Scientist: The target is a DUF86 domain-containing protein from Sulfobacillus, possibly just one domain of it: MMARPRAYLEQILQSLDRIASYAADGSRAFFESPLLQDGIVHNLELIGASVKELPADLLAGYPDIPWSSIARMRDRLAHHYLGLDLELVWEVVGHDLPPLKDAVVAMLRTMGQVPE

The starting nanobody is: QVKLEESGGGSVQAGGSLRLSCAASGHTSNIYLMGWFRQVPGKEREGVARIRRSDGRTWYADSVRDRFTISQDNAKNTVYLQMNSLKLEDTAIYYCTLKARIPGEIFPEREVWGQGTQVTVSS

Structure prediction before any mutation:
């Protein structure tokens, strides 16, 4: 069975939108709320899992996105049981996720124009 | 390749003030956090203060809260530690530190430390 990259892209976009919602009240709310922290971390893990399923030739069209590092996010986050760096998590949300969202939206638009 | 250069340490009587400076040079665009640790010989290093580069939010150890102030000048890639109402127990080597992203990676980080500057508080 061939991979279905559209479904994984939609899952990534949903997780990005949830993270944006959880981050909407700013860094103070994030650092003071284990619930927001857990919600953001969980959705980062889901993004990593979904990126692992995307075909390499699709990713090659967006070389400025660190796809292999994103694909490893679940393993990286799971292995920080005793020392998760919340400052780095917040930095990732603000710095790395917006370009990822732009790329995912662009991929989805391209697939809508030329259905597979 | 980021370097830290500290200055401003020295000797002061209890109740006095000092201002430490720490300038980052090199590839500074990936710095997201700067701060200060201190170490009394024979004891573990302890965090003193830190500042997030993007929004200027600060954190302080309880032992220095309301006496020390961290600030930044992002145009100069420099952070400052204003130390007021100094006590004998503030005597330590003060290290400037930073954390930076590694280009092309998510979640890897580079931590850089200065060489340290001595602060000595006497009665």
């Amino acid at each position: 069975m061939m991979a279905r990259p559209r479904a994984y892209l939609e899952q990534i976009l949903q997780s990005l939108d949830r993270i944006a919602s959880y981050a909407a009240d700013g860094s103070r709310a994030f650092f003071e709320s284990p619930l927001l922290q857990d919600g953001i971390v969980h959705n980062l893990e889901l993004i990593g899992a979904s990126v692992k399923e995307l075909p390499a030739d699709l990713l090659a069209g967006y070389p400025d996105i660190p796809w292999s590092s994103i694909a490893r996010m679940r393993d990286r986050l799971a292995h920080h049981y005793l020392g998760l760096d919340l400052e780095l998590v917040w930095e990732v949300v603000g710095h790395d996720l917006p370009p990822l969202k732009d790329a995912v939206v662009a991929m989805l638009r391209t697939m809508g124009q030329v259905p597979e | 390749q980021v370097k830290l250069e500290e200055s401003g340490g020295g000797s002061v009587q209890a109740g006095g003030s000092l201002r430490l400076s720490c300038a980052a040079s090199g590839h500074t665009s990936n710095i997201y956090l700067m701060g200060w640790f201190r170490q009394v010989p024979g004891k573990e290093r302890e965090g003193v203060a830190r500042i997030r580069r993007s929004d200027g939010r600060t954190w302080y150890a309880d032992s220095v809260r309301d006496r020390f102030t961290i600030s930044q000048d992002n145009a100069k890639n420099t952070v400052y530690l204003q130390m007021n109402s100094l006590k004998l127990e503030d005597t330590a080597i003060y290290y400037c530190t930073l954390k930076a992203r590694i280009p092309g990676e998510i979640f890897p980080e580079r931590e850089v430390w200065g060489q340290g500057t001595q602060v000595t508080v006497s009665s």

Numbering each chain sequentially, how does it sit?

Colleague: It lies against a mostly helical surface. CDR1 meets the target's Glu87, Leu88 and Glu91, CDR2 reaches Ser27 through Phe31, and CDR3 covers a hydrophobic patch around Met73 and Val92. All structures and binding changes here are a model's predictions, not measurements. Each variant is compared with the template, the best design so far.

Scientist: The binder's Arg52 touches the target's Phe31 and Trp90, hydrogen-bonds to Ser27 and forms a salt bridge with Glu87. What does R52L do?

Colleague: It is predicted to stabilize the complex and becomes the template. Leucine rests against Phe31 and Glu87. A compact nonpolar group beside that ring may be worth more than the lost polar contacts.

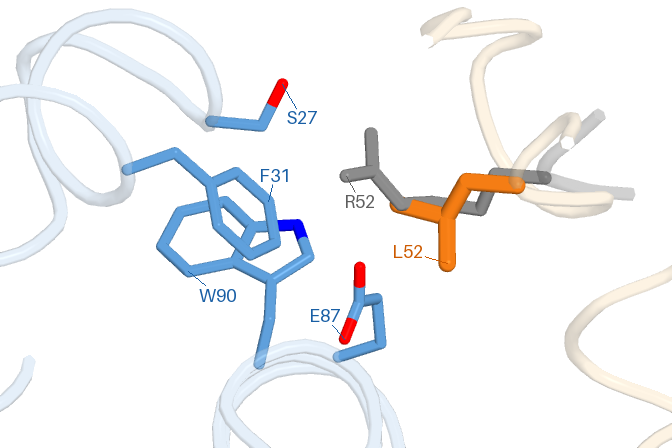
R52L near the target's Ser27, Phe31, Glu87 and Trp90, with the old side chain gray, the new one orange and target residues blue. The close-ups each come from a single predicted structure, whose polar contacts are dashed; the text follows the consensus of the predictions, so the two can differ.

Scientist: What about Y32R with R101L? Tyr32 hydrogen-bonds to the target's Asp85 and lies against Glu87, Leu88 and Glu91, while Arg101 touches Glu91.

Colleague: The pair is predicted to be severely damaging. The model cannot place the binder reliably, so neither edit can be singled out.

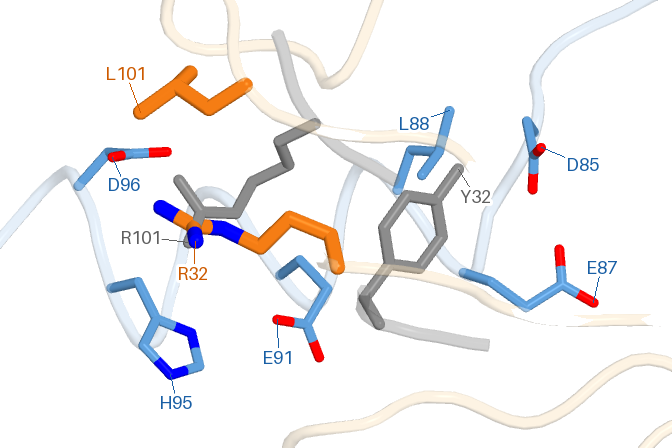
Y32R and R101L with the target's Asp85, Glu87, Leu88 and Glu91.

Scientist: Arg57 touches the target's Ser27 and Phe31, and Phe107 covers Met73, Leu77, Leu88, Val89 and Val92. How do R57Y and F107L fare together?

Colleague: They are predicted to strengthen binding, and both enter the template. Tyr57 lies against Arg28 and Phe31, and Leu107 against Met73, Arg76, Leu77 and Leu88. Removing a positive charge near Arg28 may help, though either edit could supply the gain.

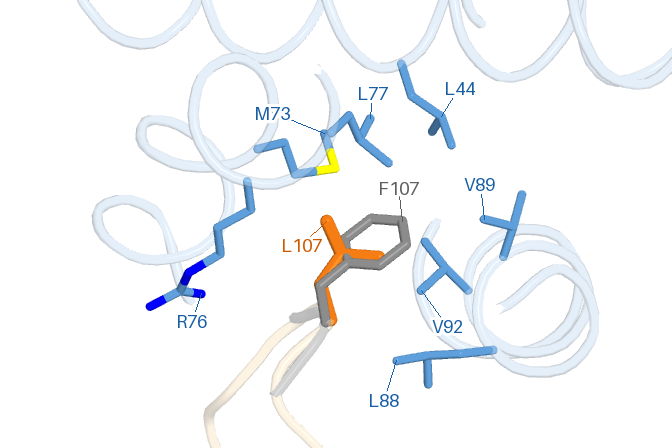
F107L among the target's Met73, Arg76, Leu77, Leu88, Val89 and Val92.

Scientist: Suppose Y57E and L107R replace those two, at the target's Phe31 and Met73 patches respectively.

Colleague: That variant is less likely to bind, by the model. Glu57 forms a salt bridge with Arg28 but leaves Phe31, and Arg107 touches only Arg76. Lost hydrophobic contact probably outweighs the new charge pair.

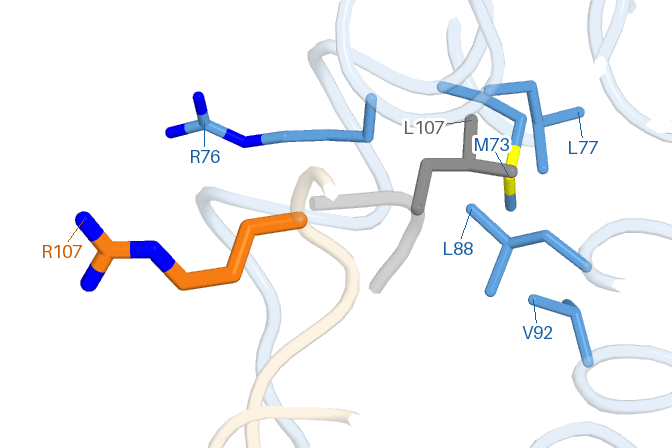
L107R near the target's Met73, Arg76, Leu77 and Leu88.

Scientist: And Y32R with L52R? Both existing residues touch the target's Glu87, and Leu52 also meets Phe31.

Colleague: They are predicted to destabilize the complex greatly. Arg32 pairs with Asp85 and Arg52 with Glu87, but position 52 loses Phe31, and the binder's Leu33 and Asp55 lose contacts too. Matching charges seems a poor substitute for fit here.

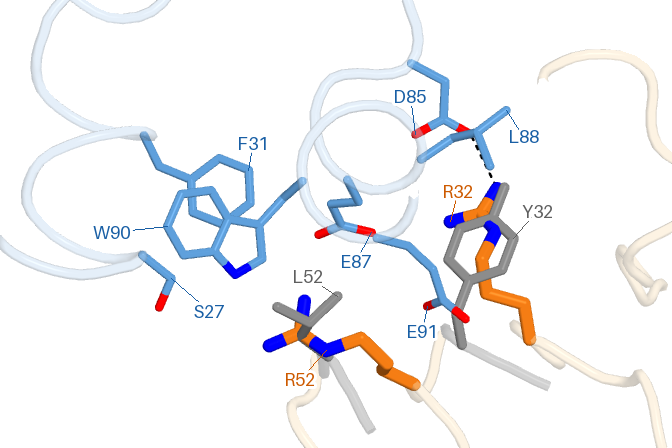
Y32R and L52R with the target's Phe31, Asp85, Glu87 and Leu88.

Scientist: Asp55 hydrogen-bonds to the target's Ser27. What happens with D55H?

Colleague: Binding is predicted to weaken sharply. Histidine touches Trp90 and gives up the Ser27 bond, which its bulkier ring may be badly placed to make.

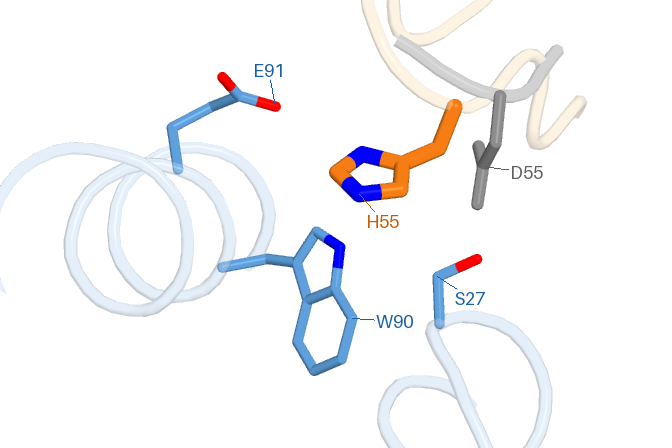
D55H beside the target's Ser27, Trp90 and Glu91.

Scientist: Ile106 nestles among the target's Pro66, Ile70, Met73, Val92 and Asp96, its backbone bonding to Ser69 and Arg76. What about I106K?

Colleague: It is predicted to be highly damaging. Lysine finds no lasting contact, and the binder's neighboring Glu105 and Leu107 lose some of theirs. This largely nonpolar pocket probably cannot accommodate a charge.

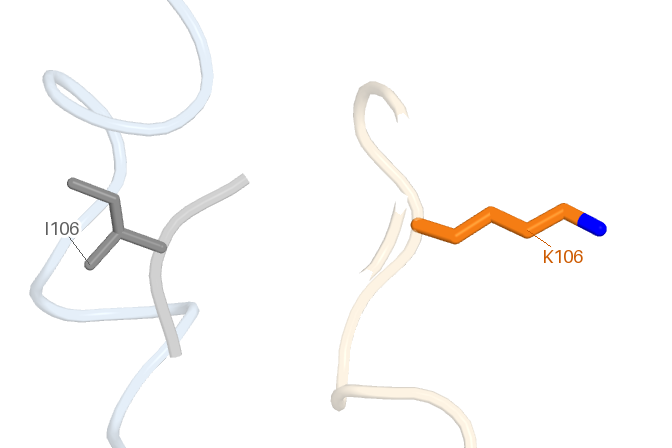
I106K, with the old binder overlaid on the new pose.

Scientist: Y32D and D55Y together change the residues bonding to the target's Asp85 and Ser27. What follows?

Colleague: The variant is far less likely to bind, by the model, and has no dependable placement. Asp32 might be repelled by the acidic target residues, and Tyr55 might be too large, but their effects are inseparable.

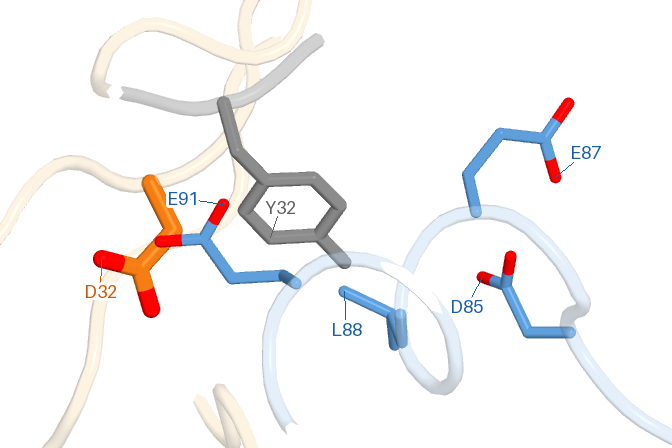
Y32D near the target's Asp85, Glu87, Leu88 and Glu91.

Scientist: How about Y32L alone, where tyrosine spans the target's Asp85, Glu87, Leu88 and Glu91?

Colleague: It is predicted to weaken binding greatly. Leucine keeps Leu88 and Glu91 but misses Asp85 and Glu87, suggesting that hydrophobicity cannot replace tyrosine's reach.

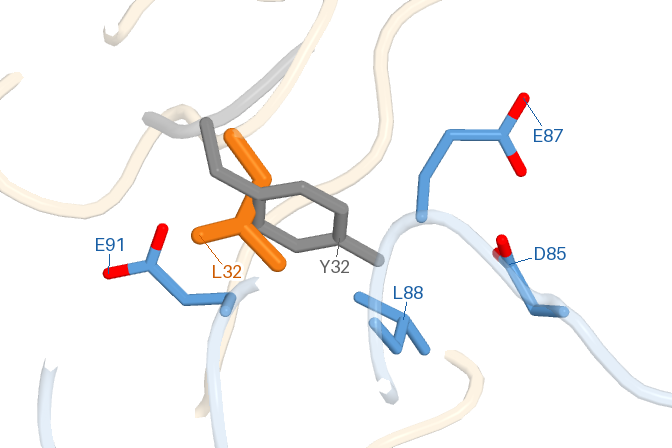
Y32L with the target's Asp85, Glu87, Leu88 and Glu91.

Scientist: And Y32I, against those same four target residues?

Colleague: It is predicted to destabilize the complex, though less severely. Isoleucine also keeps only Leu88 and Glu91, and the contacts don't explain why it costs less than leucine.

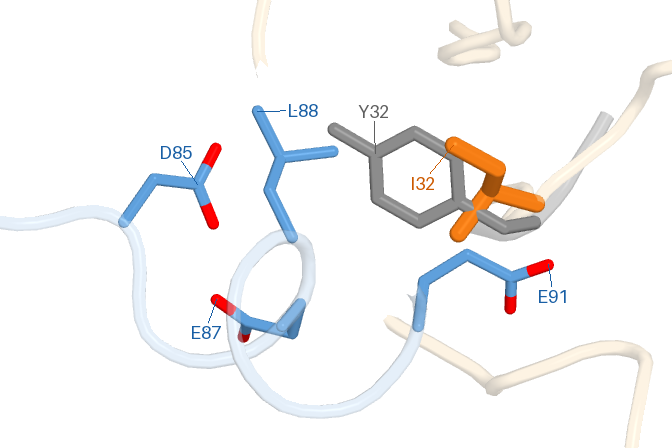
Y32I with the target's Asp85, Glu87, Leu88 and Glu91.

Scientist: Tyr57 leans on the target's Arg28 and Phe31. What does Y57S do?

Colleague: The model makes it less likely to bind. Serine gains a hydrogen bond to Ser27 but loses both of tyrosine's partners, probably because it is too small to cover them.

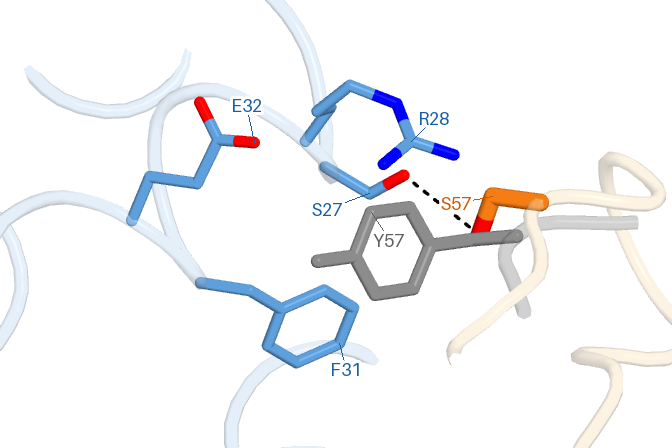
Y57S near the target's Ser27, Arg28 and Phe31.

Scientist: What of D55T, at the hydrogen bond to the target's Ser27?

Colleague: It is predicted to be tolerated, with about no change, so the template keeps Asp55. Threonine touches Ser27 and preserves the bond. A small polar group apparently suffices without a negative charge.

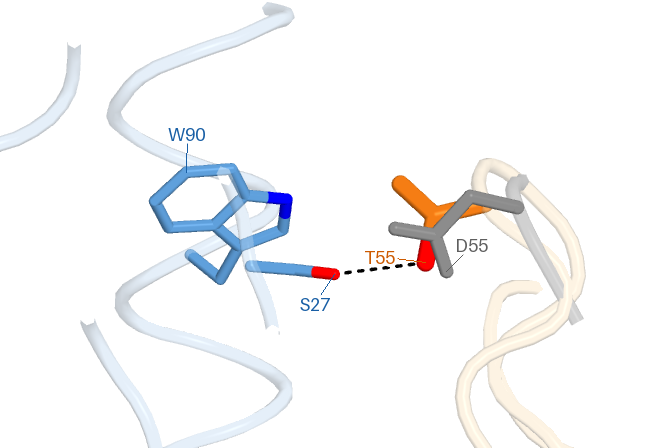
D55T beside the target's Ser27 and Trp90.

Scientist: Now Y32L with L107Y. Tyr32 covers the target's acidic stretch, and Leu107 touches Met73, Arg76, Leu77 and Leu88.

Colleague: Together they are predicted to be very damaging. Leu32 retains only Glu91, and Tyr107 only Met73 and Arg76. Since Y32L alone has a large predicted cost, this says little about Tyr107.

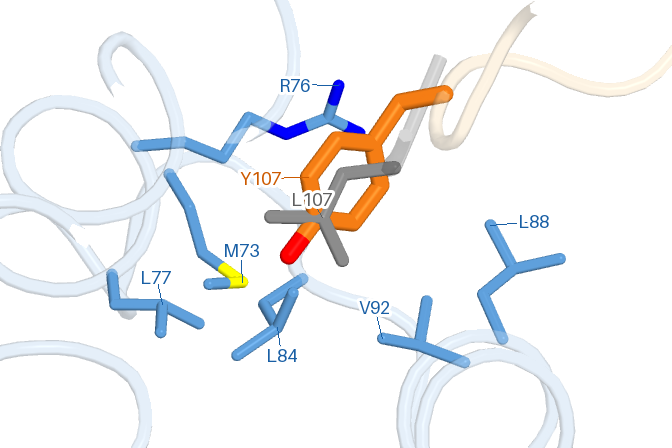
L107Y among the target's Met73, Arg76, Leu77 and Leu88.

Scientist: Arg101 now forms a salt bridge with the target's Glu91 and a hydrogen bond to His95. What if R101Q accompanies L107I at the Met73 patch?

Colleague: Predicted binding is essentially unchanged, and the template stays. Gln101 touches Leu88 and bonds to Asp96, while Ile107 keeps Met73 and Arg76. The salt bridge appears replaceable, at least in this pairing.

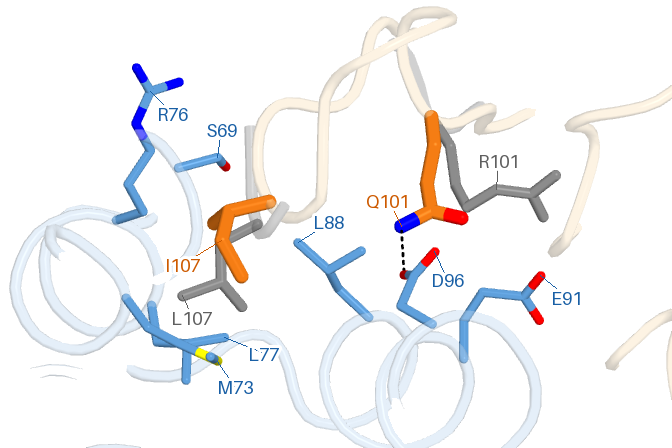
L107I and R101Q with the target's Met73, Arg76, Leu88, Glu91 and Asp96.

Scientist: And Y32R with I106L, changing the tyrosine by the target's Asp85 and the isoleucine between Pro66 and Val92?

Colleague: The complex is predicted to be strongly destabilized. Arg32 pairs with Asp85 but misses Glu87. Leu106 keeps most of the pocket, losing Pro66 and both backbone bonds. Every variant with Arg32 fares badly, so leucine's own effect is uncertain.

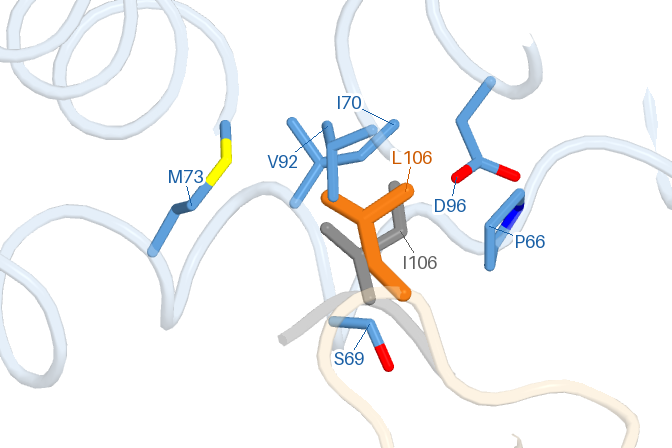
I106L among the target's Pro66, Ser69, Ile70, Met73, Val92 and Asp96.

Scientist: Tyr32 and Arg101 both touch the target's Glu91. How do Y32V and R101N fare?

Colleague: They make the design much less likely to bind, by the model. Val32 keeps only Leu88 and Glu91, and Asn101 just grazes Glu91. Both may be too short.

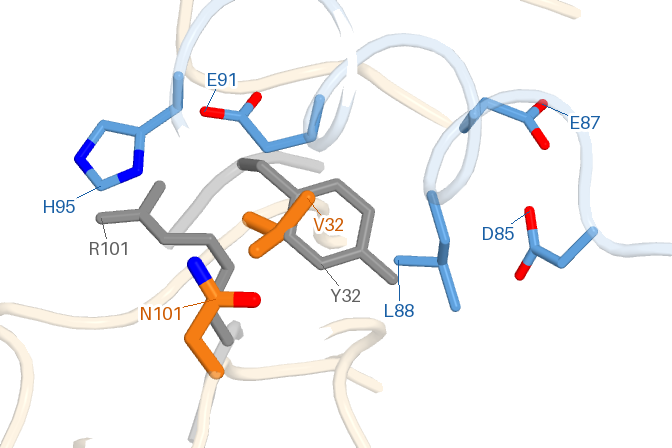
Y32V and R101N near the target's Asp85, Glu87, Leu88, Glu91 and His95.

Scientist: Pro108 rests against the target's Arg76. What does P108K do?

Colleague: It is predicted to be advantageous and joins the template. Lysine still touches Arg76, despite their like charges. The binder's Leu107 gains Val89, while Tyr32 loses its Asp85 bond. Removing proline may let the loop settle better, but the contacts give no clear explanation.

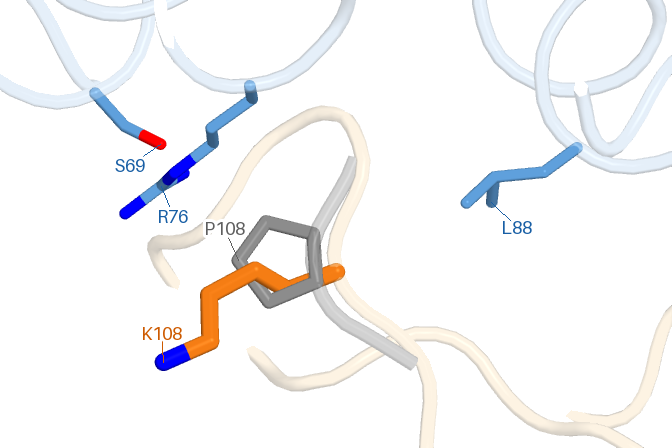
P108K near the target's Ser69, Arg76 and Leu88.

Scientist: With Tyr57 still against the target's Arg28 and Phe31, what about Y57K?

Colleague: It is predicted to weaken binding. Lysine keeps both partners, and the binder's Trp59 gains Phe31 and Glu87. Still, a flexible, positive chain beside Arg28 probably fits less well than a ring.

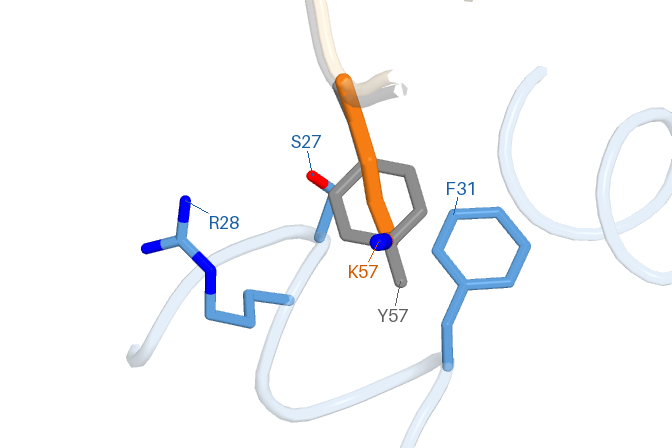
Y57K with the target's Ser27, Arg28 and Phe31.

Scientist: And Y57I, replacing that same ring by the target's Arg28 and Phe31?

Colleague: It is predicted to be damaging. Isoleucine touches Arg28 but loses Phe31, suggesting that nonpolar character without the ring's breadth is insufficient.

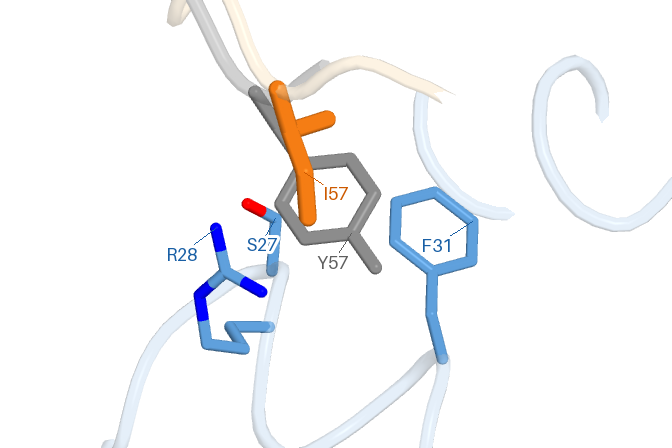
Y57I with the target's Ser27, Arg28 and Phe31.

Scientist: Which design is best overall?

Colleague: The one carrying R52L, R57Y, F107L and P108K. It has a confidently modelled interface and is far more likely to bind than the start, by the model: QVKLEESGGGSVQAGGSLRLSCAASGHTSNIYLMGWFRQVPGKEREGVARILRSDGYTWYADSVRDRFTISQDNAKNTVYLQMNSLKLEDTAIYYCTLKARIPGEILKEREVWGQGTQVTVSS

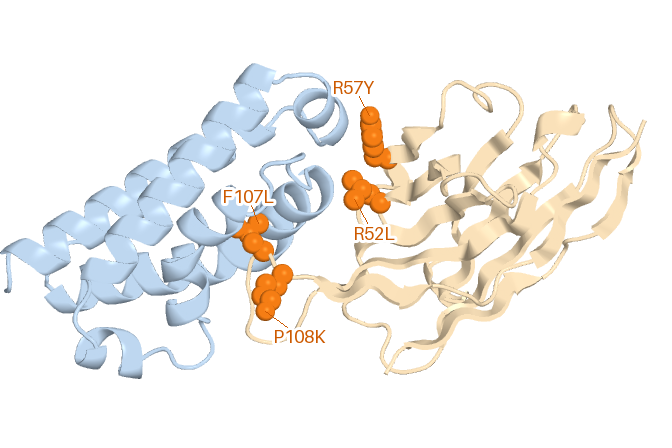
The final complex, with the target pale blue, the binder pale orange and side chains differing from the start as orange spheres.

Scientist: So what does this target want from a binder?

Colleague: The predictions favor a hydrophobic CDR3 core, with Ile106 between the target's Pro66, Ile70, Met73 and Val92, and Leu107 over Leu77, Leu88 and Val89. They favor Tyr32 across the target's Glu87, Leu88 and Glu91, probably for its shape, since its Asp85 bond is dispensable. In CDR2 they prefer Leu52 and Tyr57 against the target's Phe31, and a small hydrogen-bonding aspartate or threonine at 55 for Ser27.

At the edges, binder position 101 takes arginine, or glutamine when paired with Ile107, and 108 prefers lysine to proline. The predictions argue against replacing either tyrosine, adding bulk at 55, putting charge at 106 and probably 107, and trading close packing for a salt bridge.